Sequence changes in an antibody Fv modelled against a tetratricopeptide repeat protein

The target was a tetratricopeptide repeat protein from Erysipelothrix aquatica.

Target sequence: MNHFETEISQTRQLLESRAYNQAHHFVSQLIVQNPYAAIPQNLLAVVLDAMGDSELALIHFRIAWILEPQSRVVNYNLSLLDSHFRTKKYALTPADCAVEHTLSSVRLEKHGNVSIIVPIHRSPSLFNR

Starting Fv, numbered sequentially along each chain: VH: QVQLVQSGGGVVQPRRSLRLSCAASGFTFSKYFMHWVRQAPGKGLEWVAVILPNSDYKYYADSVKGRFTVSRDNSKNTLYLQMNSLRAEDTSVYYCARGSIKVEYGGLLSIYLDTWGQGTLVTVSS VL: QPVLTQPPSASGSPGQRVTISCSGSSSNIEYGFVNWYQQLPGTAPKLLIYSNNKRPSGVPDRFSGSKSGTSASLAISGLQSEDEAVYYCAALDFSGPLSIVFGGGTKLTVL

The predicted pose of the binder on its target:
């Protein structure tokens, strides 16, 4: 059960209507109420990036990752930040983590205790970011 | 009153193991980040490990990763540090500390160690 | 070598004002918060300043902190003999997994 389903839907609605200041305020309050939760930090990062503050967005994605390092949503968004995609659509839910972006042809290779993503049919430079 | 009382420690040979304990009282233990910080004799503070309120998430300094395990028992209000494969450079006073978190303007996190245990000396020597 | 850089020592006479600097980077101080810890001889560290400039209950207002860019400063006004201690700055480090980084410590001598 996701405690933030309503809050995610509200944030998405505000972003879609370009109500960025309202989105920022809403999510900022959500963080105050839930300081240990990664989802509010991920939402703030997405809002900040939509407002054009990509440097601060990275910080909040990193905070979300520190709080929940195995979050599928947060790891997906961090992989987009290291890319040079011209259009980025950050995930708010696991359903938003569509693999059709440009990484559907990758596989994982095990290197000791670490797995890495290996692209099959892509420019090598996009894989390593 | 918020209090952290440490136990364990002592002299141990290299490659051996030791477990430190930190008993908490005066606060809701299960809601706080808990940290270990160490200080080699005559040296500065070195952060060692943290365990989140959800004990599934633990983070370690590179110097101890793979050798030390932090854990907590929320029913006993106790924090532990299991130290395996001990080396001479692990000789330190080990502090447990309560980590408080504050969300500041802009949604940034401030994490600070607001209460410290008295420290426990671990000496690793032949 | 500590991630945060502090002078190894500082000194002042009773009643004077002393500042202790702490240098870091964008991945810790600039986009984060600096805390200060006081360690009196033979004791555990004690939180002195949190979130750049806030004092916990029981810390006198002659202790103050500030931050600018990648640097932070602890100021001690009205210096007293009991202020003789080692002072550590600390911050959350965003360059990797969750970790706290400390400065090397500044030993304050009261003359």
């Amino acid at each position: 059960m996701n405690h933030f389903e309503t809050e995610i839907s509200q944030t998405r609605q505000l972003l879609e209507s370009r109500a960025y200041n309202q989105a920022h305020h809403f999510v900022s309050q959500l963080i105050v109420q839930n300081p240990y939760a990664a989802i509010p930090q991920n939402l703030l990062a997405v809002v900040l990036d939509a407002m054009g503050d990509s440097e601060l967005a990275l910080i909040h994605f990193r905070i979300a990752w520190i709080l929940e390092p195995q979050s599928r949503v947060v790891n997906y968004n961090l992989s987009l930040l290291d890319s040079h995609f011209r259009t980025k659509k950050y995930a708010l839910t696991p359903a938003d983590c569509a693999v059709e972006h440009t990484l559907s042809s990758v596989r994982l290779e095990k290197h000791g205790n670490v797995s890495i993503i290996v692209p099959i049919h892509r420019s090598p430079s996009l894989f390593n970011r | 009153q918020v209090q952290l009382v440490q136990s364990g420690g002592g002299v141990v040979q290299p490659r051996r193991s030791l477990r430190l304990s930190c008993a908490a009282s005066g606060f809701t233990f299960s809601k706080y980040f808990m940290h270990w910080v160490r200080q080699a004799p005559g040296k500065g503070l070195e952060w060692v490990a943290v365990i989140l309120p959800n004990s599934d998430y633990k983070y370690y300094a590179d110097s101890v990763k793979g050798r030390f395990t932090v854990s907590r028992d929320n029913s006993k209000n106790t924090l532990y540090l299991q130290m395996n494969s001990l080396r001479a450079e692990d000789t330190s006073v080990y502090y447990c500390a309560r980590g408080s978190i504050k969300v500041e303007y802009g949604g940034l996190l401030s994490i600070y160690l607001d209460t410290w245990g008295q420290g426990t000396l671990v000496t690793v020597s032949s | 070598q500590p991630v945060l850089t502090q002078p190894p020592s500082a000194s002042g006479s009773p009643g004077q004002r002393v500042t202790i600097s702490c240098s870091g980077s964008s991945s810790n101080i600039e986009y984060g918060f600096v805390n200060w810890y006081q360690q009196l001889p033979g004791t555990a560290p004690k939180l002195l300043i949190y979130s750049n400039n806030k004092r916990p209950s029981g810390v006198p207002d002659r202790f103050s902190g500030s931050k600018s860019g990648t640097s932070a400063s602890l100021a001690i006004s009205g210096l007293q003999s009991e202020d003789e201690a080692v002072y550590y700055c600390a911050a959350l480090d965003f360059s990797g997994p969750l970790s706290i980084v400390f400065g090397g410590g500044t030993k304050l001598t009261v003359l």

All structures and outcomes were computational predictions, and binding was never measured.

The first design carried VH G106L/L109M in CDR-H3. The backbone of VH G106 had hydrogen-bonded to target H60, and VH L109 had rested against target I63 and L67. It scored above the starting Fv and became the current lead. VH M109 kept both hydrophobic partners, while VH L106 only grazed target L44 and H60. The Fv shifted, separating VH K31 and P53 from target Y36, and VH V103 from target V32. Flexible methionine may have fitted the nonpolar patch better, but this design did not separate the two changes.

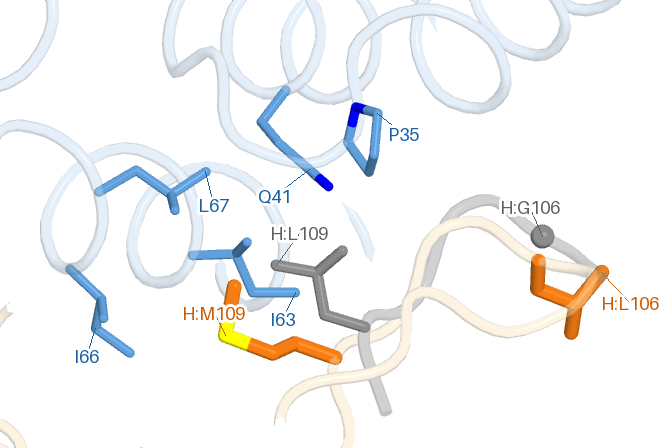
VH G106L/L109M with target P35, Q41, I63, I66 and L67, showing old side chains in gray, new ones in orange and target residues in blue. The close-ups each come from a single predicted structure, whose polar contacts are dashed; the text goes by what most predictions agree on, which may be fewer bonds.

VH Y57Q replaced a CDR-H2 tyrosine that lay against target loop residues P69 and Q70. The result scored far below the current lead. Glutamine still reached P69 but no longer packed against Q70, suggesting that a broad ring covered this loop better than a narrow polar side chain.

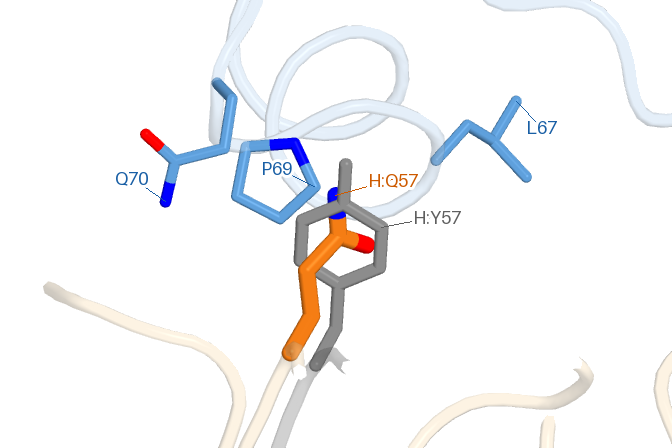
VH Y57Q beside target L67, P69 and Q70.

Next came VH L106F/VL F94L. VH L106 had made only glancing contacts, whereas VL F94 in CDR-L3 had packed against target I59, R62 and I63, with a backbone hydrogen bond to R62. This pair scored far below the current lead, and the Fv could not be placed reliably. Leucine may have covered too little of the target helix, or phenylalanine may have crowded CDR-H3.

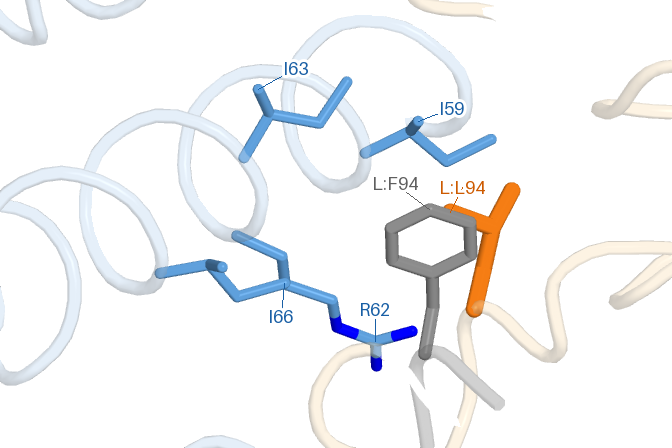
VL F94L with target I59, R62, I63 and I66.

VL F94W changed the same helix-facing phenylalanine on its own. Scoring above the current lead, it was carried forward. Tryptophan retained the contacts with target I59, R62 and I63, including the backbone hydrogen bond, and extended to I66. VH L52 and Y57 also gained contact with target W65. The larger indole ring probably spanned more of the hydrophobic face of the helix.

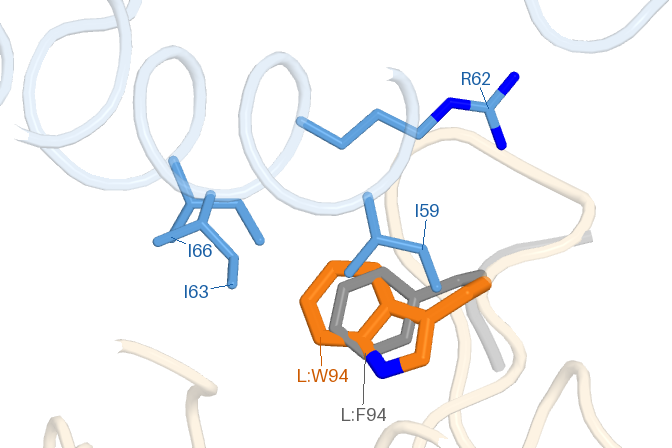
VL F94W with target I59, R62, I63 and I66, the previous Fv superimposed on the new pose.

The following design combined VH G107I with VL W94Y/S95K/G96Y. The backbones of VH G107 and VL G96 had hydrogen-bonded to target Q41 and R62, respectively. VL W94 had covered the helix, and VL S95 had brushed target R62. The combination scored far below the current lead and gave no dependable pose. Bulky replacements for the glycines could have distorted both loops, and tyrosine offered less surface than tryptophan, but no single cause was isolated.

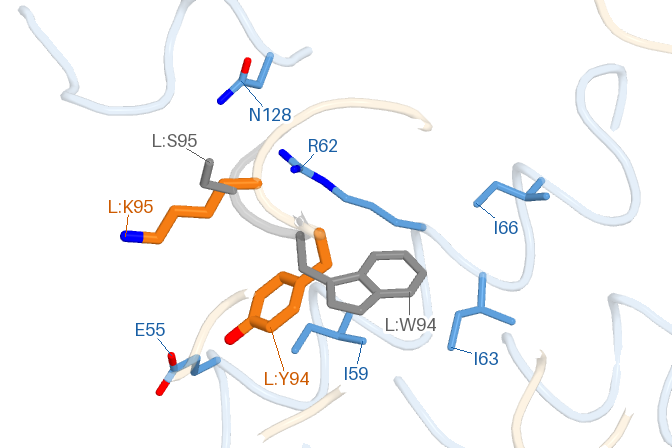
VL W94Y/S95K overlaid on the earlier pose, with target E55, I59, R62, I63, I66 and N128.

VL L98E put glutamate in place of a CDR-L3 leucine that touched target I66. It scored far below the current lead, leaving the binding mode uncertain. The likely cost was exchanging a hydrophobic contact for a charge that isoleucine could not stabilize.

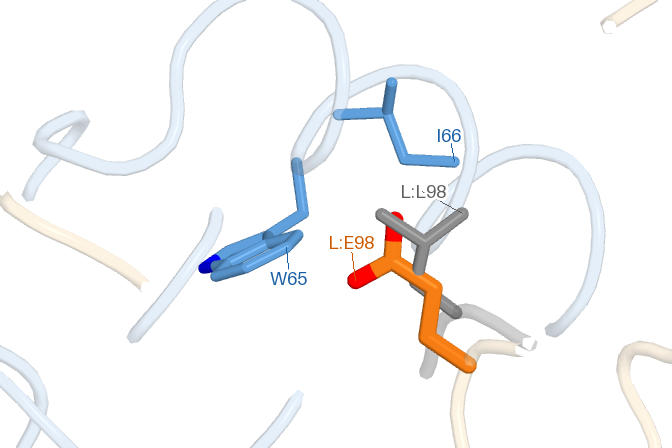
VL L98E overlaid on the earlier pose, with target W65 and I66.

VH V103I lengthened a CDR-H3 side chain lying against target loop residues P35 and Y36. The design scored about level with the current lead and was not adopted. Isoleucine kept both partners, although VH L52 lost contact with target W65. The extra carbon apparently added little by itself.

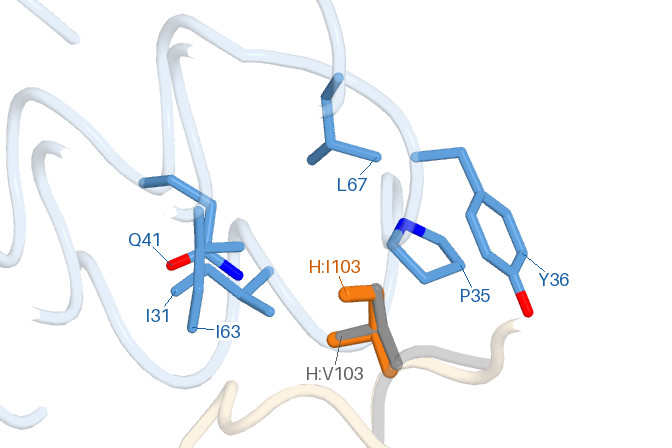
VH V103I among target I31, P35, Y36, Q41, I63 and L67.

VH L106G restored the original glycine where leucine had skimmed target L44 and H60. It scored roughly the same as the current lead, which was retained. Glycine made the same marginal contacts, while VH L52 parted from target W65 and VL S26 lost a hydrogen bond to target E55. The leucine thus seemed dispensable, pointing to VH L109M as the likelier source of the first design's gain.

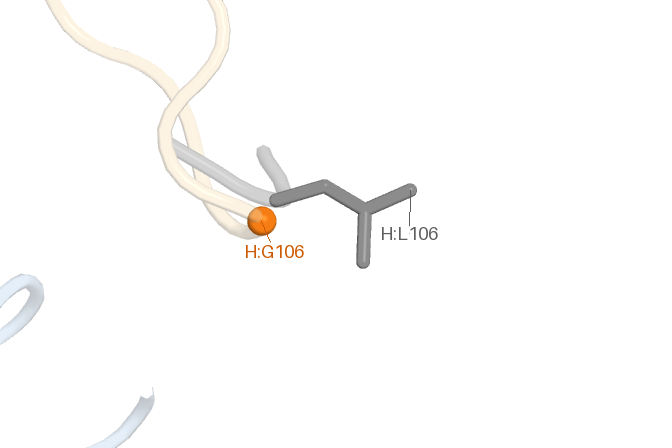
VH L106G, with no target residue near enough to be drawn.

VH V103F/VL S26D altered the valine against target P35 and Y36 and the CDR-L1 serine hydrogen-bonded to target E55. Together they scored far below the current lead. Phenylalanine kept the loop contacts, but aspartate brought a negative charge close to target E55. The pose moved, and VH F33 lost target I66 while VH L52 and Y57 lost target W65. Charge repulsion was a plausible cause, though the bulk of phenylalanine may also have contributed.

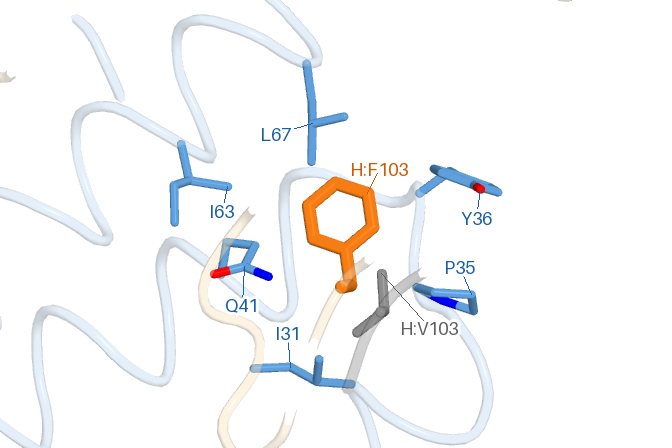
VH V103F among target I31, P35, Y36, Q41, I63 and L67.

Another design joined VH I101F/L106K/L108M to VL Y31G. VH I101 had contacted target Y36, VH L108 had leaned on target H60, and VH L106 had been peripheral. VL Y31 in CDR-L1 had lain across target E55, L56 and I59. This design scored far below the current lead, without a reliable pose. Removing the tyrosine ring may have uncovered that part of the helix, but the VH changes could equally have been responsible.

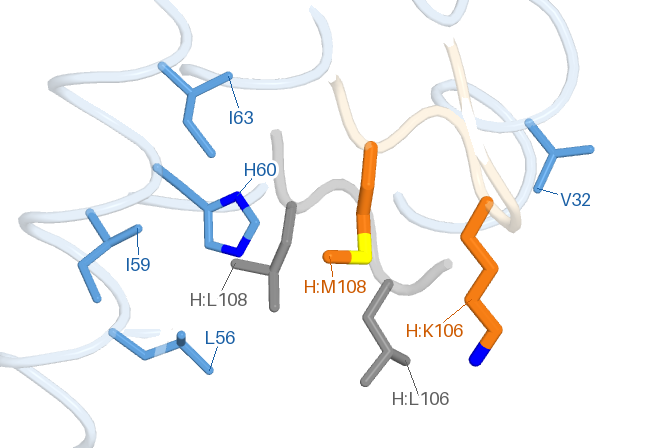
VH L106K/L108M overlaid on the earlier pose, with target V32, L56, I59, H60 and I63.

VH F33L/G107N was then tested with VL Y31N/P97Y. VH F33 had touched target I66, and the VH G107 backbone had bonded to target Q41. VL Y31 had covered target E55, L56 and I59, and VL P97 had just reached target R62. The set scored far below the current lead, and its placement was unresolved. Losing aromatic contacts or the loop shapes allowed by glycine and proline could each have explained this.

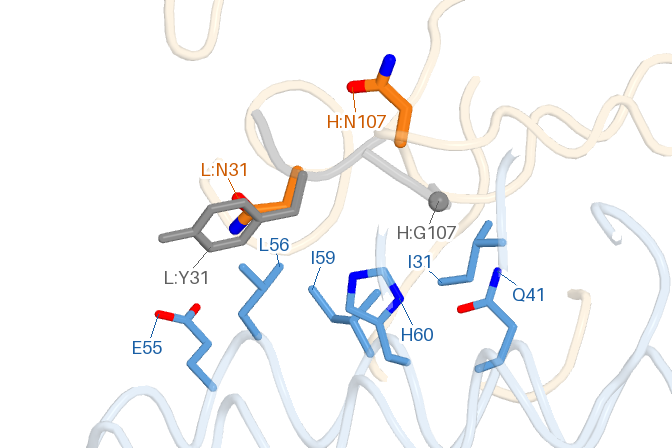
VH G107N/VL Y31N overlaid on the earlier pose, with target I31, Q41, E55, L56, I59 and H60.

VH L52F/VL Y31S changed the CDR-H2 leucine against target W65 and, again, the tyrosine over target E55, L56 and I59. The pair scored far below the current lead and yielded no trustworthy complex. Every design lacking VL Y31 had fared poorly, suggesting that its ring mattered, although it was never changed alone. Here, crowding of target W65 by phenylalanine was also possible.

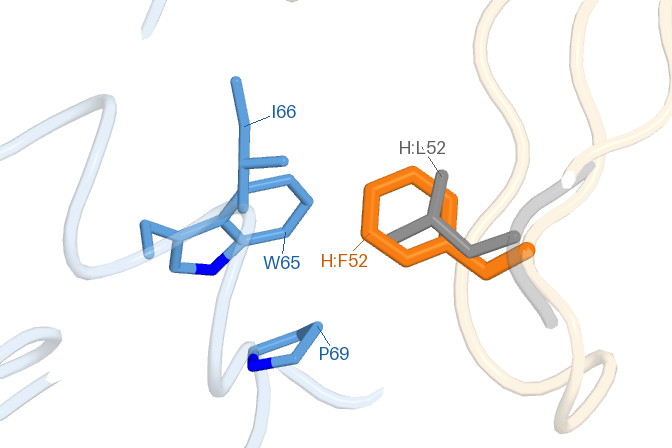
VH L52F overlaid on the earlier pose, with target W65, I66 and P69.

VH V103I/L106G was combined with VL L92A/G96S. VH V103 had packed against target P35 and Y36, and VH L106 had grazed target L44 and H60. VL L92 had lacked a steady target contact, while the VL G96 backbone had bonded to target R62. This design scored above the current lead and replaced it. VH I103 kept its packing and added a backbone hydrogen bond to target Y36. VH G106 stayed marginal, VL A92 made no consistent contact, and VL S96 only brushed target R62. Because each VH change had been neutral alone, the gain presumably arose from the VL changes or from the combination; the contacts did not settle which.

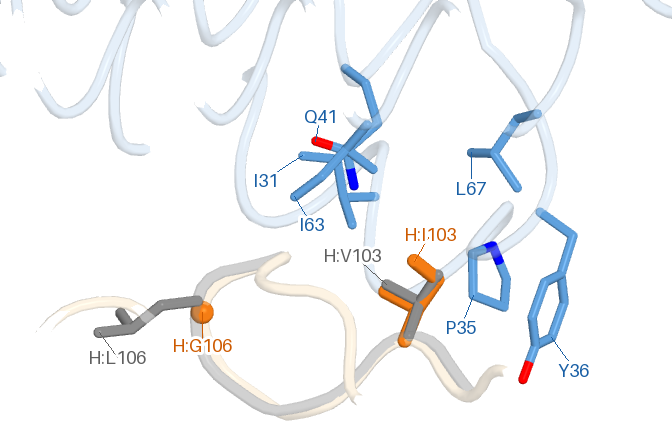
VH V103I/L106G with target I31, P35, Y36, Q41, I63 and L67.

VH I103L/VL W94M replaced the isoleucine on target P35 and Y36 and the tryptophan on target I59, R62, I63 and I66. It scored far below the current lead, with no well-defined pose. As with leucine at VL 94, the loss of a broad ring was a plausible cause, but the accompanying VH change prevented a firm assignment.

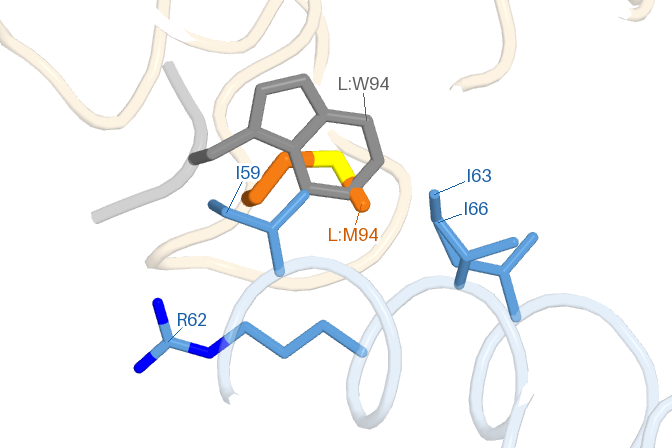
VL W94M with target I59, R62, I63 and I66.

The best design overall carried VH V103I/L109M and VL L92A/F94W/G96S. It scored far above the starting Fv and had a confidently predicted interface.

Final sequence: VH: QVQLVQSGGGVVQPRRSLRLSCAASGFTFSKYFMHWVRQAPGKGLEWVAVILPNSDYKYYADSVKGRFTVSRDNSKNTLYLQMNSLRAEDTSVYYCARGSIKIEYGGLMSIYLDTWGQGTLVTVSS VL: QPVLTQPPSASGSPGQRVTISCSGSSSNIEYGFVNWYQQLPGTAPKLLIYSNNKRPSGVPDRFSGSKSGTSASLAISGLQSEDEAVYYCAAADWSSPLSIVFGGGTKLTVL

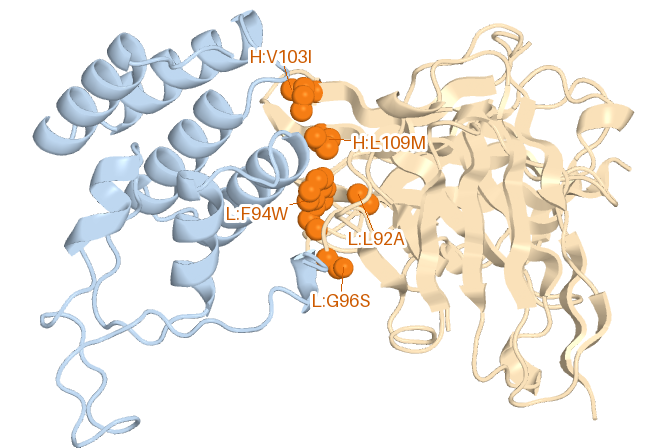
The final complex, with the target in pale blue, the Fv in pale orange and side chains differing from the start as orange spheres.

The predictions favored broad hydrophobic coverage of the target helix from E55 to L67. Tryptophan at VL 94 and leucine at VL 98 had the most direct support, with less direct evidence for methionine at VH 109 and tyrosine at VL 31. VH F33, L52, Y59 and L108 completed that surface. On the neighboring target loops, the models preferred tyrosine at VH 57 against P69 and Q70, and accepted valine or isoleucine at VH 103 against P35 and Y36. Hydrogen bonds joined VL S26 to target E55, and the backbones of VH I103, VH G107 and VL S95 to target Y36, Q41 and R62, respectively. VH 106 needed no side chain. The predictions argued against glutamate at VL 98 and glutamine at VH 57. More tentatively, since these came with other changes, they disfavored an acidic residue near target E55, smaller side chains at VL 31 or VL 94, and replacement of VH G107.